The target is a condensation domain-containing protein from Streptomyces, possibly just one domain of it. Its site combines helical surface with loops bearing aromatic, aliphatic and polar side chains.

Target sequence: MADPRGGDHQAQARYFAPLAVLDGEVLTGRQEELAQAVLEAVLLAGLRPYNAEAAADGEETGVGLTPSPGNNSALRVVWQQDAAATAHLPTDLCHAQQAAMHQALRTILAAHRFWIEDGPLGEAPLVLGRTRPGP

Starting binder, a nanobody: QWQLVESGGGLVQAGGSLRLSCTASGFTVSDYDIAWYRQTAGNEREWVAFIDTDGDTDYAKSVKGRFTISRDNAKNTVYLQMNSLKPEDTAVYYCATARLFPETITNKVYWGQGTPVTVSS

Predicted structure:
């Protein structure tokens, strides 16, 4: 039986999927499906998706998505911190915060059974797919 | 050591059929989700199908209705039956699985070496 709260996150993930894509990139159909699944997991974990429409002033922060060149089924999941949102912070603190958020994202997505390519924990995870939607 | 070995690829005419095999060693295939991917000459890798630990399956839209993934636990092997093949199905086919490391809640994806399939028109 579907949880009504889970249905709300599915609808939110569908709404945010096109808005969370960075730099005006275009996703394939398979990447769009993966994006919705990733954003649902992100929302369930209490993290906010990046919103390109809210980013007009460069003040947005959130979970962004970018396509993987050469792999039309994979997505890179980025903790996106726009310059104005972090204007008051030293550069090394911004980098440390992003690295910490990338480690958290890797752990959260692995727990949701996403397949993630090996790589440094502080770098944006490259999500290859999921074999089954999460609960 | 975990290893996946694909076999069964070859040259086939459009409309034909081919069955690919993915044989595992170092682990039991029924304990893990297994997926097929393919990579075309244009260097795009795409997901094709998966079978999970419960035996549930799913397929990419481009192959649904034509391809069937199945598992033979006695042979520790996953199959991809490919029917009604089209030239667009020409690719190197890879099977893959992910191993979860519970202590760090991370995973590692293991790939086979691939088996080439060519579908002539």
């Amino acid at each position: 039986m579907a949880d009504p709260r889970g249905g709300d996150h599915q609808a939110q993930a569908r709404y945010f999927a096109p808005l969370a894509v960075l730099d005006g990139e275009v996703l394939t159909g398979r990447q769009e499906e993966l994006a919705q699944a990733v954003l649902e997991a992100v929302l369930l974990a209490g993290l906010r998706p990046y919103n390109a429409e809210a980013a007009a002033d460069g003040e947005e922060t959130g979970v962004g998505l970018t396509p993987s060149p050469g792999n039309n089924s994979a997505l890179r999941v980025v903790w996106q911190q726009d310059a104005a949102a972090t204007a008051h912070l030293p550069t090394d603190l911004c980098h440390a915060q992003q690295a910490a958020m990338h480690q958290a994202l890797r752990t959260i997505l692995a727990a949701h059974r996403f397949w993630i390519e090996d790589g440094p924990l502080g770098e944006a995870p490259l999500v290859l797919g999921r074999t089954r939607p999460g609960p | 050591q975990w290893q996946l070995v694909e076999s069964g690829g070859g040259l086939v005419q459009a409309g034909g059929s081919l069955r690919l095999s993915c044989t595992a060693s170092g682990f039991t295939v029924s304990d893990y989700d297994i997926a097929w991917y393919r990579q075309t000459a244009g260097n795009e890798r795409e997901w094709v199908a998966f079978i999970d630990t419960d035996g549930d399956t799913d397929y990419a839209k481009s192959v649904k209705g034509r391809f069937t993934i199945s598992r033979d636990n006695a042979k520790n092997t996953v199959y991809l039956q490919m029917n009604s093949l089209k030239p667009e199905d020409t690719a190197v086919y890879y099977c893959a699985t992910a191993r979860l490391f519970p202590e760090t809640i991370t995973n590692k994806v293991y790939w086979g070496q691939g088996t080439p399939v060519t579908v002539s028109s």

Numbering runs sequentially along each chain, without an antibody scheme. At the start, the binder's CDR3 lies against target T107, A111 and the loop around W115, while CDR2 aspartates pair with target R132. All structures and shifts in binding here are computed; none is measured.

## Variant 1: K108M

Binder K108, in CDR3, grazes target D118. With K108M, is binding tightened or loosened?

Prediction: Loosened, by the look of it, so the starting design remains the running best. No reliable pose emerges, but losing a positive charge near an aspartate is a plausible cost.

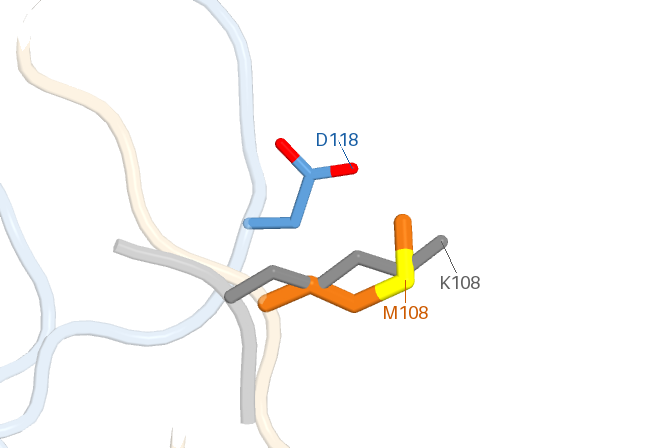
K108M beside target D118, with the old side chain gray, the new one orange and target residues blue. In every panel, a dashed line is a polar contact in that particular model; a bond that most other predictions lack is treated as absent in the text.

## Variant 2: A96Y

Binder A96, at the base of CDR3, just reaches target W115. Does A96Y bring about stronger binding than that of the running best?

Prediction: No, binding weakens, and A96 stays. The binder cannot be placed with confidence; there may be too little room for a ring.

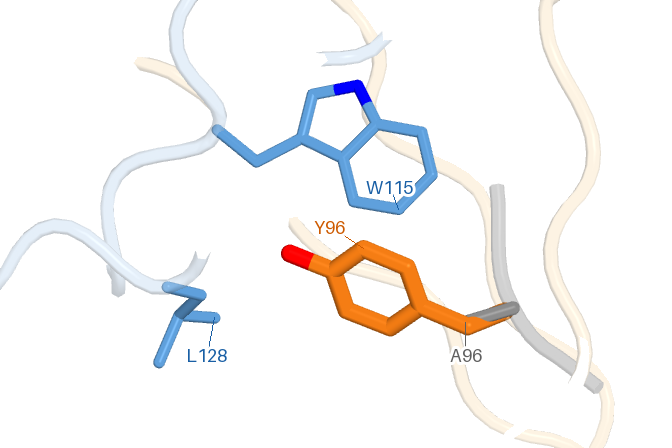
A96Y with target W115 and L128.

## Variant 3: L100Y

Binder L100, in CDR3, has no consistent target contact. Does the L100Y variant retain, exceed or fall short of the running best's binding?

Prediction: It exceeds it by far, and L100Y is carried forward. Y100 rests against target A110, A111 and R113, its broad ring probably suiting the small alanines and the arginine's hydrocarbon stem. Elsewhere, binder D31 and Y32 meet target P135 and G134 respectively, while binder D56 loses its salt bridge to target R132.

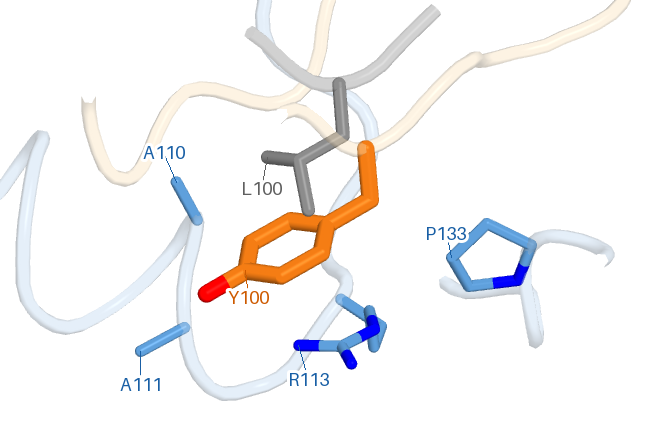
L100Y with target A110, A111, R113 and P133.

## Variant 4: T97E

Binder T97, in CDR3, brushes target W115. Does T97E favour or disfavour binding?

Prediction: It strongly disfavours binding and is dropped. No dependable pose shows why, though partly burying a charge near the tryptophan could be costly.

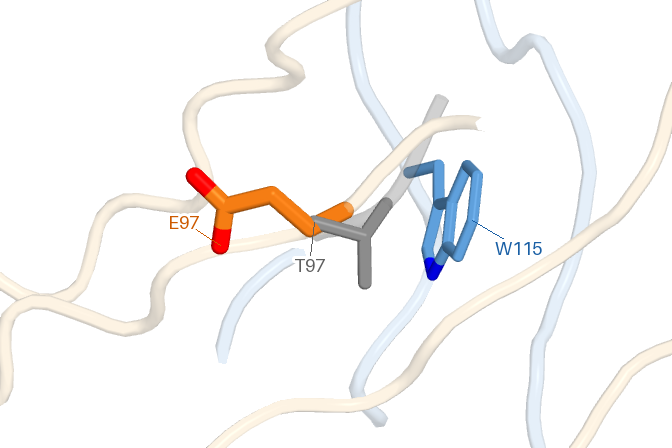
T97E with target W115.

## Variant 5: A96W

Binder A96 still lies at the edge of target W115. With A96W, is binding tightened or loosened?

Prediction: Greatly loosened, it appears, so alanine is kept. The pose is uncertain, but two unfavourable aromatics suggest a tight space.

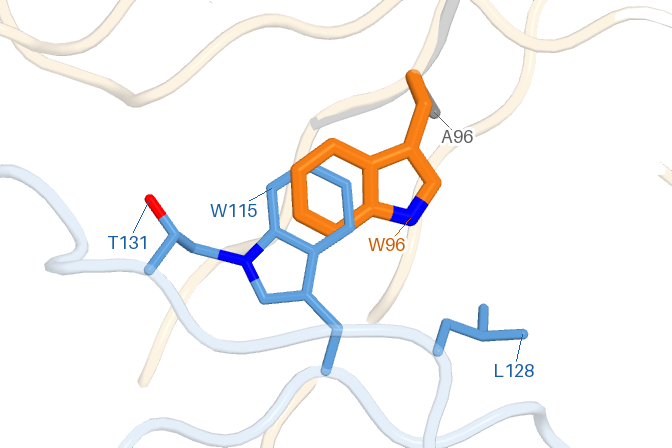
A96W, laid onto the earlier design's pose, with target W115, L128 and T131.

## Variant 6: T97N/N107F

In CDR3, binder T97 skims target W115, while binder N107 contacts target A110 and hydrogen-bonds to the target's F114 backbone. Does T97N/N107F bring about stronger binding?

Prediction: No, binding weakens sharply, and neither change is kept. There is no trustworthy pose. Phenylalanine's side chain cannot make that hydrogen bond, but either change could be responsible.

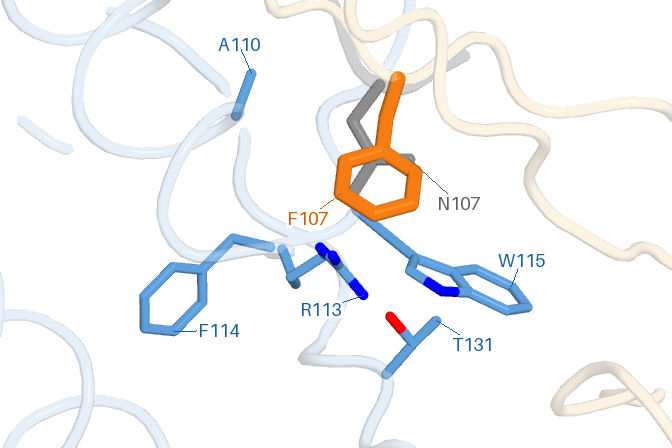
N107F with target A110, R113, F114 and W115.

## Variant 7: N107Q

N107Q lengthens by one carbon the binder amide that meets target A110 and F114. Does this variant retain, exceed or fall short of the running best's binding?

Prediction: It falls far short and is discarded. Q107 hydrogen-bonds to the backbone of target F114 and I116 and lies against W115 and I116. However, binder D31 and Y32 lose their contacts, and binder D33 loses a hydrogen bond to the target's R132 backbone. Satisfying the longer amide may shift the binder at their expense.

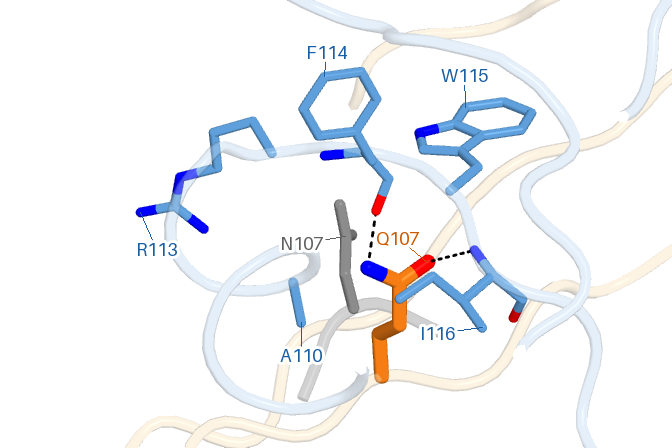
N107Q with target A110, F114, W115 and I116.

## Variant 8: N107M

Binder N107 still touches target A110 and bonds to the F114 backbone. Does N107M favour or disfavour binding?

Prediction: It favours binding and joins the running best. M107 nestles against target A110, R113 and F114. Binder D56 regains its bridge to target R132, although binder D31 and Y32 lose contact here too. A flexible, nonpolar chain probably fits this patch without an amide's need for aligned partners.

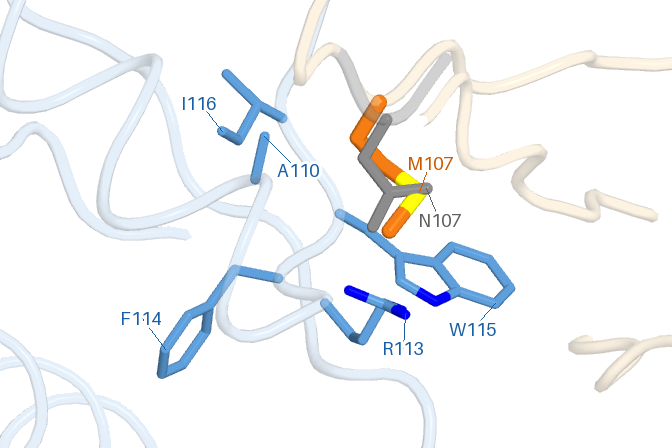
N107M with target A110, R113 and F114.

## Variant 9: T97L/I105M

Binder T97 grazes target W115, and binder I105, also in CDR3, rests on target T107 and A111. With T97L/I105M, is binding tightened or loosened?

Prediction: Loosened, seemingly, and both changes are dropped. L97 still hardly reaches target W115, which binder Y37 now contacts. M105 keeps target T107 but loses A111. Branched isoleucine may fit the helix better, though the two effects cannot be separated.

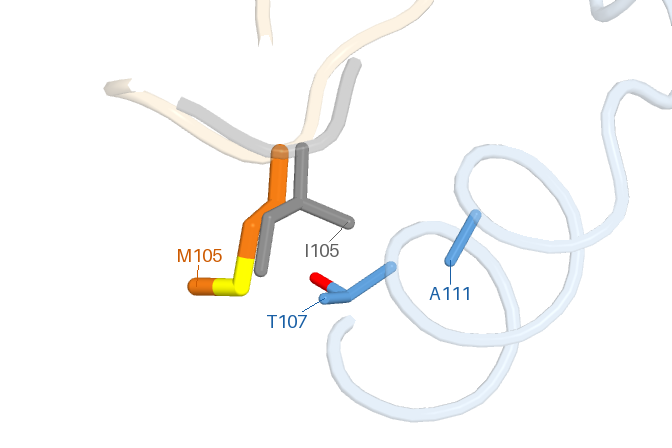
I105M with target T107 and A111.

## Variant 10: Y100L

Binder Y100 covers target A110, A111 and R113. Does the reversion Y100L bring about stronger binding, now that binder M107 is present?

Prediction: No, binding weakens, so tyrosine stays. L100 reaches target A110 and R113 but misses A111, and binder D52 and D56 lose their bridges to target R132. The ring probably helps seat the whole binder.

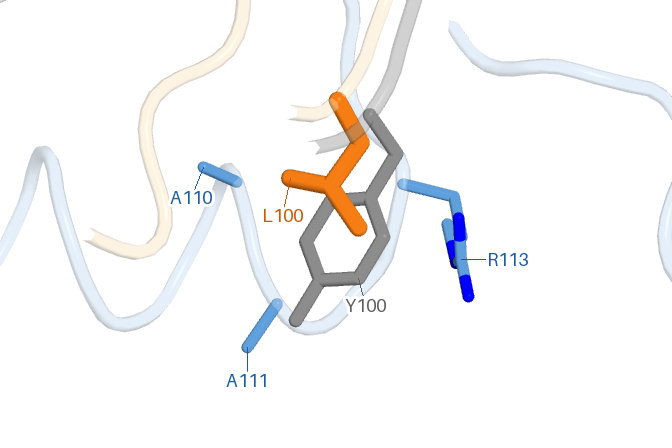
Y100L with target A110, A111 and R113.

## Variant 11: Y32N/D52N

Binder Y32, in CDR1, now has no lasting target contact; binder D52, in CDR2, forms a salt bridge with target R132. Does Y32N/D52N retain, exceed or fall short of the running best's binding?

Prediction: It exceeds it, and both changes are carried forward. N32 finds no steady partner, while N52 hydrogen-bonds to the target's T131 backbone. Binder D33 gains a hydrogen bond to T131 and a bridge to R132, and binder E44 meets target N71. Binder D56 loses its bridge, and binder Y37 its bond to the target's L128 backbone. Neutralising position 52 may free R132 to pair with D33, though this variant alone cannot assign credit.

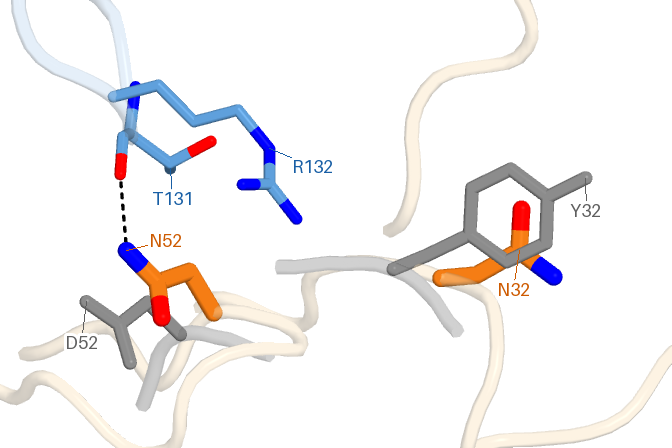
Y32N/D52N with target T131 and R132.

## Variant 12: N52D

Binder N52 bonds to the backbone of target T131. Does N52D, with binder N32 left in place, favour or disfavour binding?

Prediction: It disfavours binding, and N52 stays. Binder D52 and D56 bridge to target R132 again and binder Y37 recovers its bond, but binder D33 and E44 lose their gains. This isolates a benefit from N52, probably because its amide can donate a hydrogen bond to the backbone, as aspartate cannot.

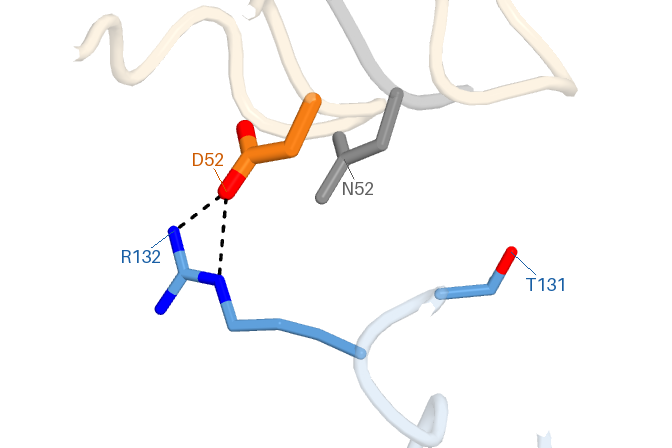
N52D with target T131 and R132.

## Variant 13: N52E/T106M

Binder N52 holds the target's T131 backbone, and binder T106, in CDR3, brushes target A110. With N52E/T106M, is binding tightened or loosened?

Prediction: Loosened, by the look of it; neither change is kept. E52 has no stable contact, and M106 remains marginal at A110. Binder Y37 regains its bond, but binder D33 loses its bridge to target R132. The resemblance to N52D suggests that negative charge is at fault, though T106M may contribute.

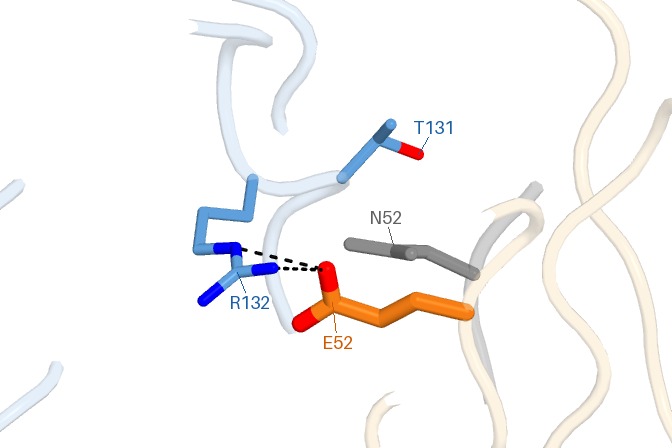
N52E with target T131 and R132.

## Variant 14: D33G

Binder D33, in CDR1, lies against target T131, hydrogen-bonds to it and bridges to target R132. Does D33G bring about stronger binding?

Prediction: No, binding weakens, so D33 stays. G33 only skims target W115 and T131. Binder F50 and N52 lose T131, and binder T53 loses its hydrogen bond to R132. New contacts, from binder W47 to target N72 and S73 and from F50 to W115, apparently do not compensate. The aspartate likely organises this polar network.

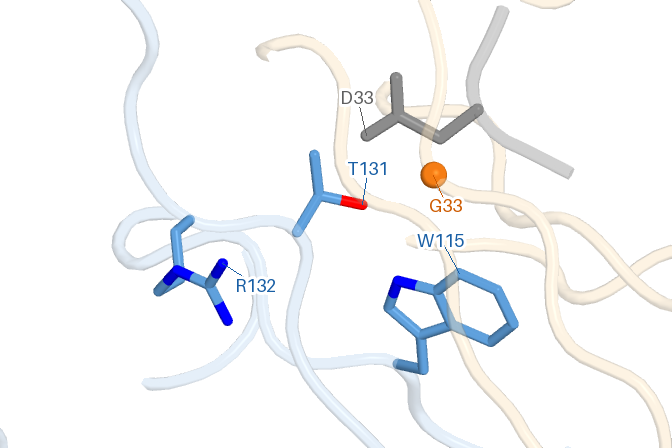
D33G with target W115, T131 and R132.

## Variant 15: N52L/A98V

Binder N52 bonds to the target's T131 backbone, while binder A98, in CDR3, sits against target W115. Does N52L/A98V retain, exceed or fall short of the running best's binding?

Prediction: It falls far short, and both changes are dropped. L52 touches target T131 and R132 without the hydrogen bond, and V98 still meets W115. Among other shifts, binder Y100 loses target A110, and binder M107 trades target R113 for W115 and I116. The missing bond, crowding by valine, or both could be the cause.

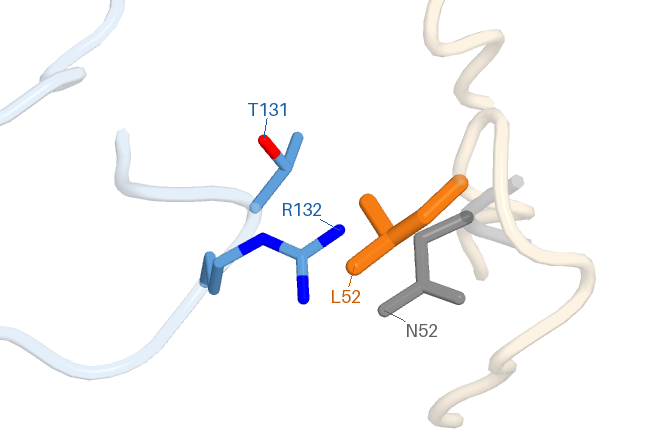
N52L with target T131 and R132.

## What the target wants

The best design overall is variant 11, carrying Y32N/D52N/L100Y/N107M. It is predicted to bind far better than the start, with a confidently modelled interface.

Final sequence: QWQLVESGGGLVQAGGSLRLSCTASGFTVSDNDIAWYRQTAGNEREWVAFINTDGDTDYAKSVKGRFTISRDNAKNTVYLQMNSLKPEDTAVYYCATARYFPETITMKVYWGQGTPVTVSS

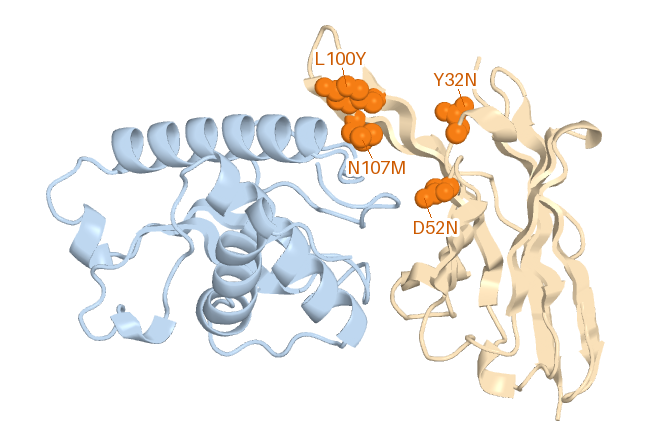
The final complex, with the target pale blue, the binder pale orange and side chains that differ from the start as orange spheres.

Over the target's T107, A110, A111, R113 and F114, the predictions favour hydrophobic coverage from the binder: an aromatic ring at 100, flexible methionine at 107 and probably branched isoleucine at 105. At target T131 and R132, they favour an acid at binder position 33 and a neutral amide at 52, supported by binder T53 and D54. Binder N32 has no demonstrated benefit of its own.

Around target W115, they favour keeping binder A96 small and, less certainly, retaining T97 and A98. Binder K108 is worth keeping positive, since it ends up bridging to target D118. Binder A35, W47, V109 and W111 also line the interface, but their preferences are untested.

The predictions argue against aromatics at binder position 96, acids at 52 or 97, glutamine at 107 and glycine at 33. Extra local contacts need not improve predicted binding when the rest of the interface gives way.